# Fitting a minibinder to a single-stranded DNA-binding protein

The site on this single-stranded DNA-binding protein poses a problem of mixed chemistry. Its strands display valine, leucine and tyrosine beside arginine, glutamate and glutamine, so a binder must cover greasy side chains without depriving polar groups of partners.

Target sequence: MFALRRNIPSTLSRNFSTSARNNSFAKLTLVGRLADKPEVTATSQGREIMKYAIGTSSGRGENQKTSWFRVVSFMQEGPQRDFISSLEKGTLVYVEAEATMNTYQDAEGKNKSAMNAIQQRLEVLQFKRPQETSE

Starting sequence of the 69-residue helical binder: MPMERYSKESLLFIVRLFMVANGISRRRAVRIARSLERGSARARRQIRAFVRKQGGSERFAERILRRFQ

Backbone model:
């Protein structure tokens, strides 16, 4: 049996490839409330994904602003996915996700960006609050 | 989800933002979180009571608080 050359120098010469530079990552950590019940949908290839959005609030009074972050989960079918997909609008959650920015052109040809967040972890901190009154 | 997978920094972030999301000022939430980090029994009691009052996850909260004894 003939073992062809182990090419450690070939691995070294590939250090000049751009692959290593393309391994940078962005991580997003969110604490916020679900905008709607998470939705499970099928991709064009039949794989199921779960989509949801998390709202975070900043500012005070009339200057209060809500930011919305869309999150995709590739969690497979099972009890945990069923639990998360059953969560109601307003549920307070903690999410860790990998974040990327996708570039596209609008109808006017201008470059636009949208963030994609891929869920890595979700924890429920507080189920939907039945009321929003004072303590 | 196993609690030991979270860094103390992540747990302090969660506690702080839970409080802010439920009406505690950012300044006060930071103060309480710092007291928790220092091991304050008073901070643990305050957070436990607040989580219960707000209907938060008491089981998850107790696991967090155990990390800061």
């Amino acid at each position: 049996m003939f073992a062809l050359r182990r090419n450690i120098p070939s691995t070294l010469s590939r250090n000049f490839s751009t692959s290593a530079r393309n391994n940078s990552f962005a991580k997003l950590t969110l604490v916020g409330r679900l905008a709607d019940k998470p939705e499970v949908t099928a991709t064009s290839q039949g794989r199921e994904i779960m989509k949801y959005a998390i709202g975070t609030s900043s500012g005070r009074g009339e200057n209060q602003k809500t930011s919305w972050f869309r999150v995709v989960s590739f969690m497979q079918e099972g009890p945990q996915r069923d639990f998360i997909s059953s969560l109601e609008k307003g549920t307070l959650v903690y999410v860790e996700a990998e974040a990327t920015m996708n570039t596209y052109q609008d109808a006017e040809g201008k470059n636009k960006s949208a963030m994609n967040a891929i869920q890595q972890r979700l924890e429920v901190l507080q189920f939907k609050r039945p009321q929003e009154t004072s303590e | 989800m196993p609690m030991e997978r979270y860094s103390k920094e992540s747990l302090l972030f969660i506690v702080r933002l839970f409080m802010v999301a439920n009406g505690i000022s950012r300044r006060r939430a930071v103060r309480i979180a710092r007291s928790l980090e220092r091991g304050s029994a008073r901070a643990r009691r305050q957070i436990r009571a607040f989580v219960r009052k707000q209907g938060g996850s008491e089981r998850f909260a107790e696991r967090i608080l155990r990390r800061f004894q």

All structures and binding effects here come from computation, not experiment. Each variant is made from and compared with the baseline, the best design so far. Residues belong to the binder unless marked as the target's.

## The edges of the interface

Problem: What follows from asparagine in place of both Tyr6 and Phe50?

Solution: The variant ranks lower. Tyr6, in the opening loop, lies against target Tyr94, Arg121 and Glu123 and hydrogen-bonds to that glutamate, while Phe50 in helix 3 has no consistent target partner. The variant cannot be placed reliably, and either swap could be responsible.

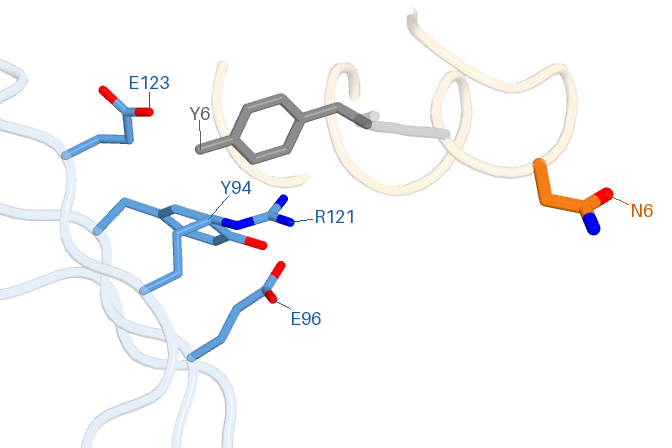
Asparagine (orange) in place of Tyr6 (gray), overlaid on the baseline pose, with target Tyr94, Arg121 and Glu123 in blue. The close-ups each come from a single predicted structure, whose polar contacts are dashed; the text counts only contacts that most of the models share.

Problem: How does glutamate in place of Asn22 fare?

Solution: Computed binding goes down. Asn22, in helix 1, hydrogen-bonds to target Gln126, but with glutamate the binding geometry is uncertain. A neutral amide may suit this spot better than an acid.

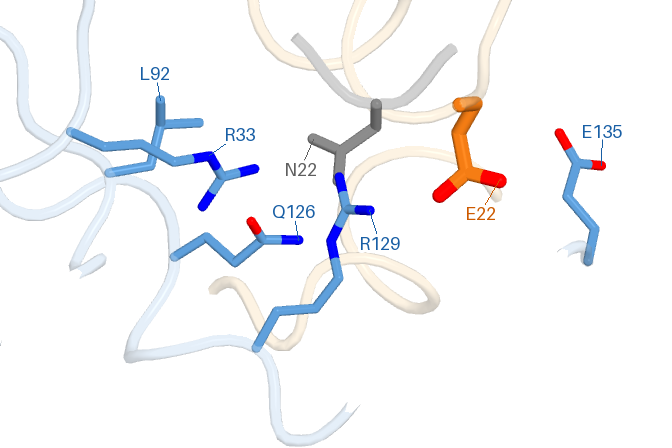
Glutamate in place of Asn22, overlaid on the baseline pose near target Arg33, Leu92 and Gln126.

Problem: What does isoleucine in place of Met1 do?

Solution: It is predicted to destabilize the complex. Met1 rests on target Glu123, whereas the variant finds no dependable arrangement. A branched side chain may fit the tip of this loop less easily than flexible methionine.

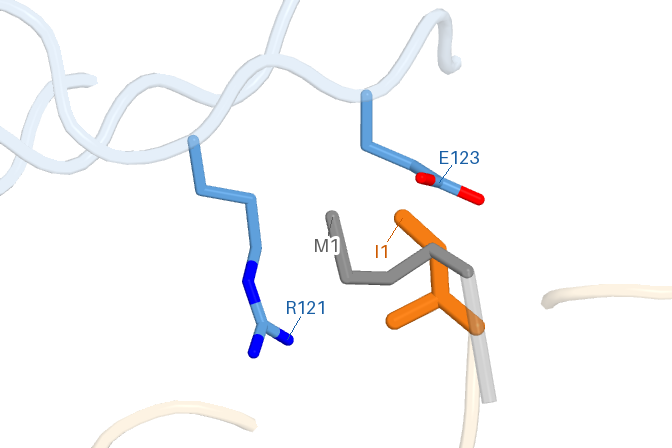
Isoleucine in place of Met1, with target Arg121 and Glu123.

## Helix 1 against the strands

Problem: What happens with leucine in place of Ile14?

Solution: The ranking is about the same, and Ile14 stays. Isoleucine touches target Tyr94 and Leu125; leucine, with the binder sitting differently, touches target Tyr94 and Glu123. Either hydrophobic shape seems acceptable.

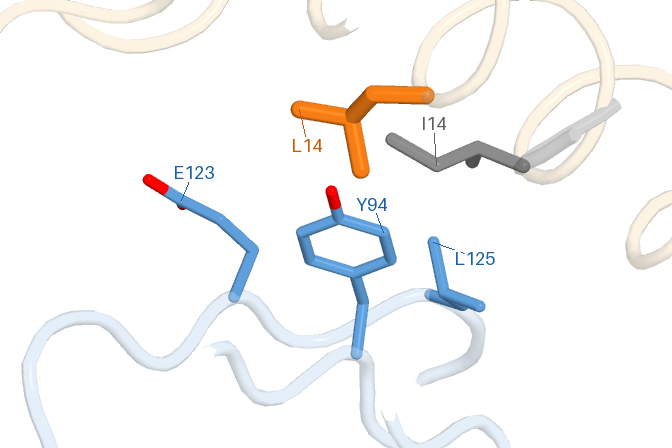
Leucine in place of Ile14, with target Tyr94, Glu123 and Leu125.

Problem: How does serine in place of Ala21 compare?

Solution: It scores about level with the baseline and is not kept. Serine preserves alanine's contact with target Leu92 and adds a backbone hydrogen bond to target Arg33. Elsewhere, Ser57 settles against target Leu125 while Phe13 leaves target Tyr94, so gains and losses may cancel.

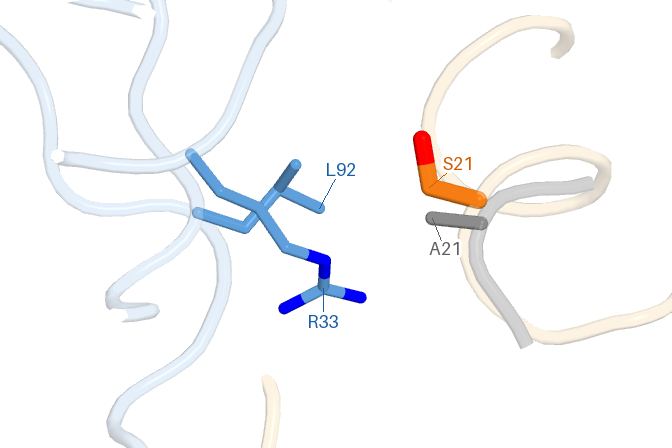
Serine in place of Ala21, with target Arg33 and Leu92.

Problem: What comes of tyrosine in place of Asn22, together with asparagine in place of Lys53?

Solution: The modelled interaction gets weaker. In the baseline, Asn22 hydrogen-bonds to target Gln126, and Lys53 in helix 3 forms a salt bridge with target Glu135. The variant's placement is uncertain, and the bulky ring, the lost charge or both could be the cause.

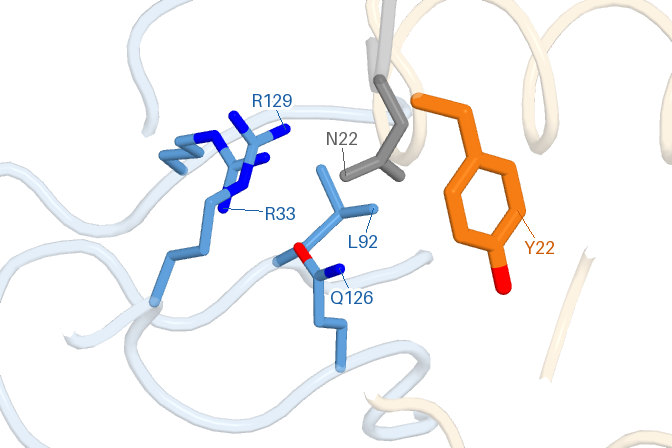
Tyrosine in place of Asn22, overlaid on the baseline pose near target Arg33, Leu92 and Gln126.

Problem: What is the effect of glutamate in place of Leu17?

Solution: The variant ranks far higher, and Glu17 enters the baseline. Both side chains lie against target Val31, glutamate presumably through its methylene groups. Ala21 gains a backbone hydrogen bond to target Arg33, but a similar bond brings no net benefit in the Ser21 variant, so the contacts leave this large gain unexplained. Negative charge may help an arginine-rich binder approach a site bearing arginines of its own.

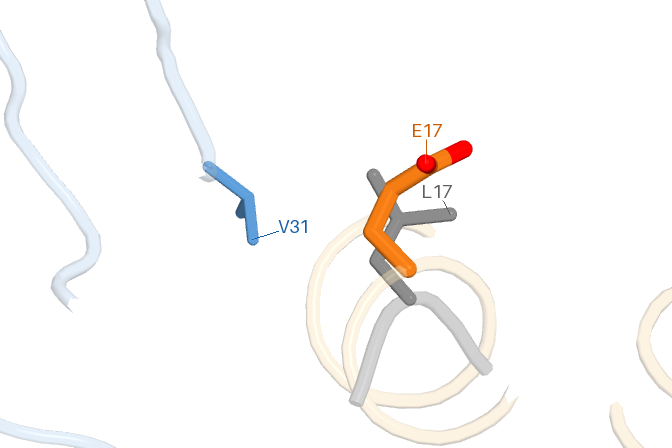
Glutamate in place of Leu17, with target Val31.

## The aromatic contacts and their surroundings

Problem: With Glu17 carried forward, what does asparagine in place of Phe60 do?

Solution: The variant scores below the baseline. From helix 4, Phe60 covers target Glu123 and Leu125, while asparagine only grazes target Val124. The small amide probably cannot replace the ring's broad nonpolar surface.

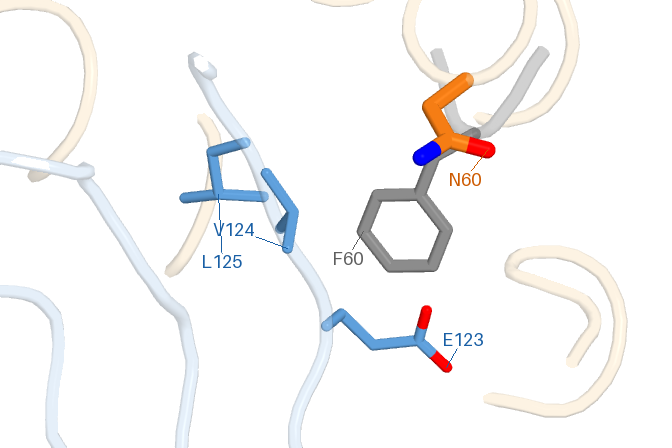
Asparagine in place of Phe60, with target Glu123, Val124 and Leu125.

Problem: How does leucine in place of Phe13 fare alongside asparagine in place of Gly56?

Solution: Computed binding goes down sharply. Phe13 in helix 1 spans target Thr29, Val31 and Tyr94, and the loop residue Gly56 brushes target Leu125 and Gln126. No trustworthy arrangement emerges after the swaps. Losing the ring or glycine's backbone freedom could matter, but the pair cannot be separated.

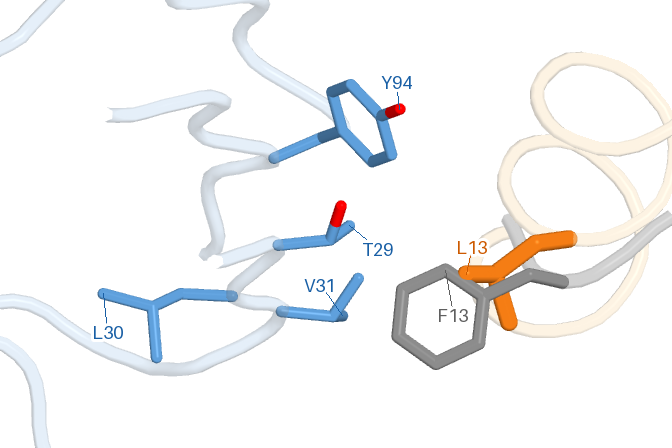
Leucine in place of Phe13, with target Thr29, Val31 and Tyr94.

Problem: What happens with tyrosine in place of Phe18?

Solution: The modelled interaction gets much weaker. Phe18, in helix 1, sits against target Leu92 and Leu125. Tyrosine keeps those contacts and also touches and hydrogen-bonds to target Gln126, so the contacts do not account for the drop. Stripping water from the hydroxyl may cost more than the new bond repays.

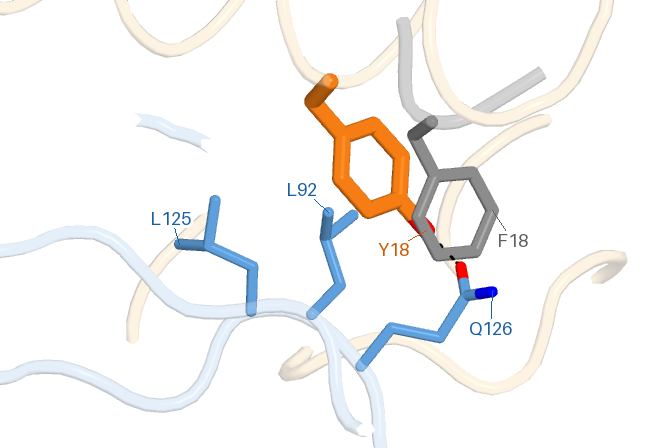
Tyrosine in place of Phe18, with target Leu92, Leu125 and Gln126.

Problem: What follows from aspartate in place of Asn22?

Solution: The variant ranks far lower. Asparagine's hydrogen bond to target Gln126 gives way to a poorly defined complex. Aspartate is nearly the same size but is charged and lacks a side-chain hydrogen-bond donor, which suggests, as the glutamate variant does, that the neutral amide matters.

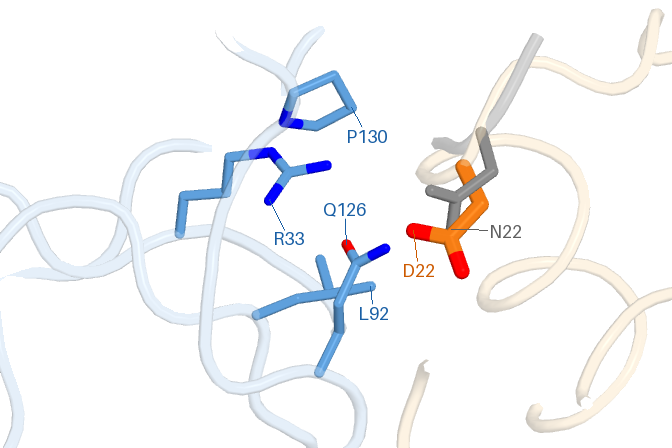
Aspartate in place of Asn22, overlaid on the baseline pose near target Arg33, Leu92 and Gln126.

Problem: What is the effect of isoleucine in place of Gly56, with histidine in place of Arg63?

Solution: The pair is predicted to destabilize the complex greatly. Gly56 skims target Leu125 and Gln126, Arg63 in helix 4 has no lasting target contact, and the variant's position is unresolved. Both variants that replace Gly56 fare badly, hinting that this loop needs a small or flexible residue, though neither isolates that swap.

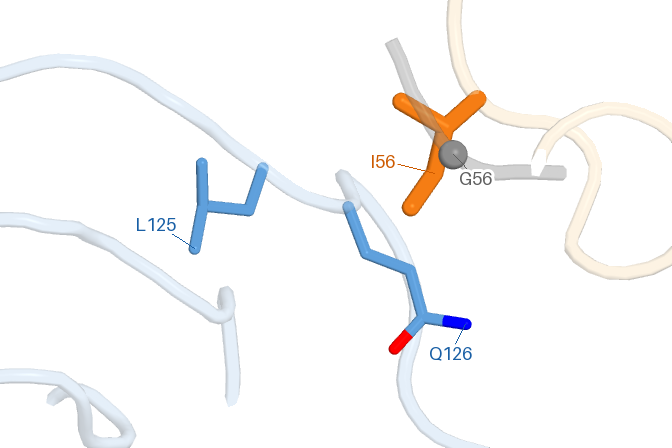
Isoleucine in place of Gly56, overlaid on the baseline pose near target Leu125 and Gln126.

Problem: How does valine in place of Phe13 compare?

Solution: It scores below the baseline. Phenylalanine reaches target Thr29, Val31 and Tyr94, whereas valine holds no consistent contact. Being hydrophobic is apparently insufficient when the side chain is this short.

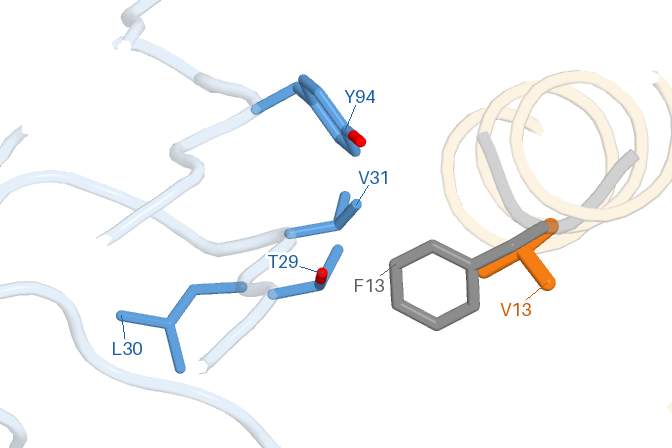
Valine in place of Phe13, with target Thr29, Val31 and Tyr94.

Problem: What does tryptophan in place of Tyr6 do?

Solution: Computed binding goes down. The binder shifts, and tryptophan keeps the contact with target Tyr94 but loses those with target Arg121 and Glu123, including the hydrogen bond. The larger ring probably cannot reproduce tyrosine's fit and bonding geometry.

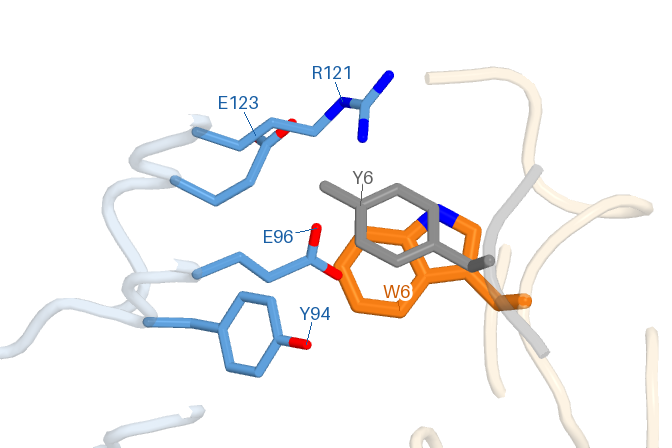
Tryptophan in place of Tyr6, with target Tyr94, Arg121 and Glu123.

Problem: What comes of asparagine in place of Phe13?

Solution: The variant ranks far lower. The ring's contacts with target Thr29, Val31 and Tyr94 disappear, and nothing steady replaces them. Asparagine is polar as well as short, which may explain why it costs more than valine on this largely nonpolar patch.

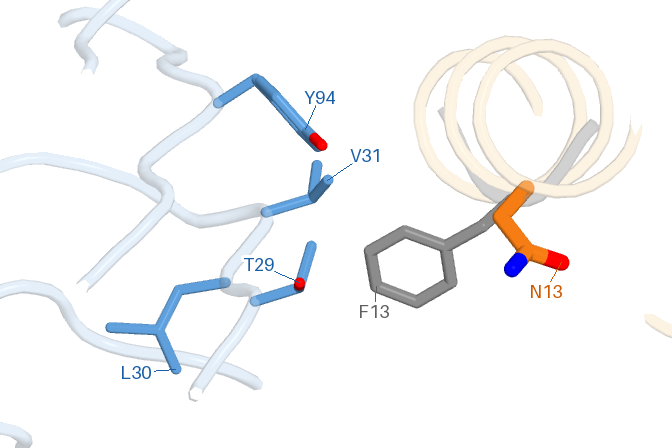
Asparagine in place of Phe13, with target Thr29, Val31 and Tyr94.

## Along the target from Arg121 to Phe127

Problem: How does serine in place of Arg5 fare?

Solution: The modelled interaction gets stronger, and Ser5 joins Glu17 in the baseline. Arg5, in the opening loop, has no stable target partner before the swap, and in the starting design it lies near the like charge of target Arg121. Serine hydrogen-bonds to that arginine, plausibly exchanging repulsion for attraction.

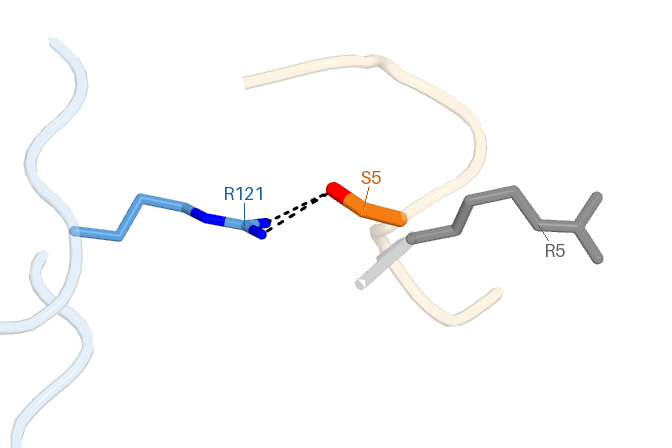
Serine in place of Arg5, with target Arg121.

Problem: What happens with asparagine in place of Ser57 and phenylalanine in place of Ala61?

Solution: Together they are predicted to stabilize the complex, and both are kept. In the loop, Asn57 retains serine's backbone-to-backbone hydrogen bond with target Leu125, adds a bond to the backbone of target Val124, and nestles against target Leu125 and Phe127. In helix 4, Phe61 reaches target Leu125, where alanine makes no regular contact. Tyr6 meanwhile loses touch with target Tyr94. Fuller coverage around target Leu125 may explain the gain, but neither swap can be credited alone.

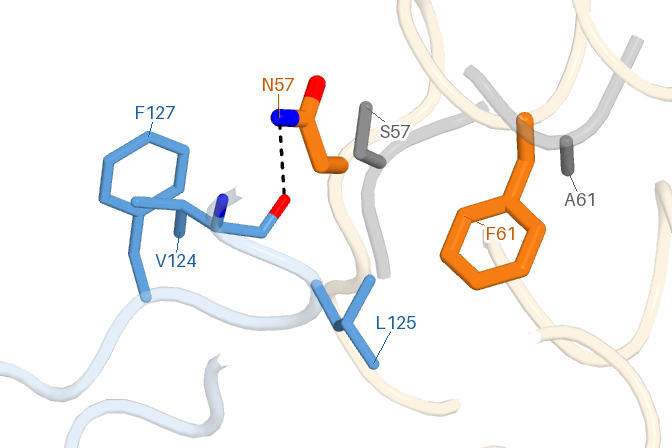
Asparagine in place of Ser57 and phenylalanine in place of Ala61, with target Val124, Leu125 and Phe127.

## The whole interface

The best design combines Ser5, Glu17, Asn57 and Phe61. It ranks far higher than the start, and its interface is predicted with confidence.

Its sequence: MPMESYSKESLLFIVREFMVANGISRRRAVRIARSLERGSARARRQIRAFVRKQGGNERFFERILRRFQ

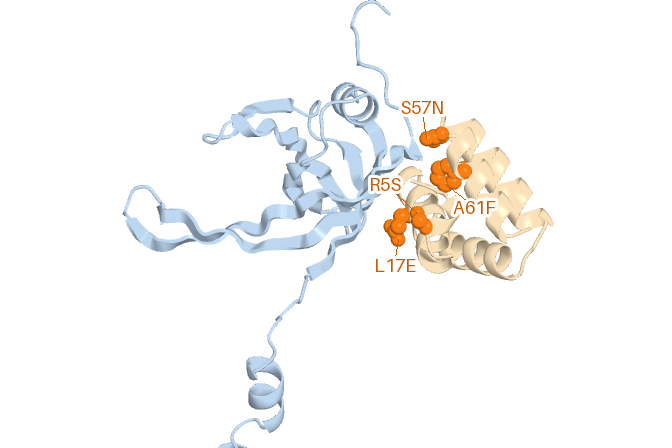
The final complex, with the target pale blue, the binder pale orange and the side chains that differ from the start as orange spheres.

The predictions favor a nonpolar center: Phe13 over target Thr29, Val31 and Tyr94, isoleucine or leucine at position 14, and Phe18 and Phe60 around target Leu125. A small residue, alanine or serine, serves at position 21. At position 17, glutamate is strongly preferred to leucine, for reasons that remain uncertain.

Around that center, they favor neutral hydrogen-bonding side chains: Ser5 for target Arg121, Tyr6 for target Glu123 and Asn22 for target Gln126, to which Gln54 also makes a backbone hydrogen bond. Asn57 and Phe61 are supported as a pair, and Met1 and, more tentatively, Gly56 appear worth keeping.

The predictions argue against small side chains at positions 13 and 60, an acid at 22, arginine at 5, tryptophan at 6 and tyrosine at 18, where even an added hydrogen bond comes with much weaker computed binding.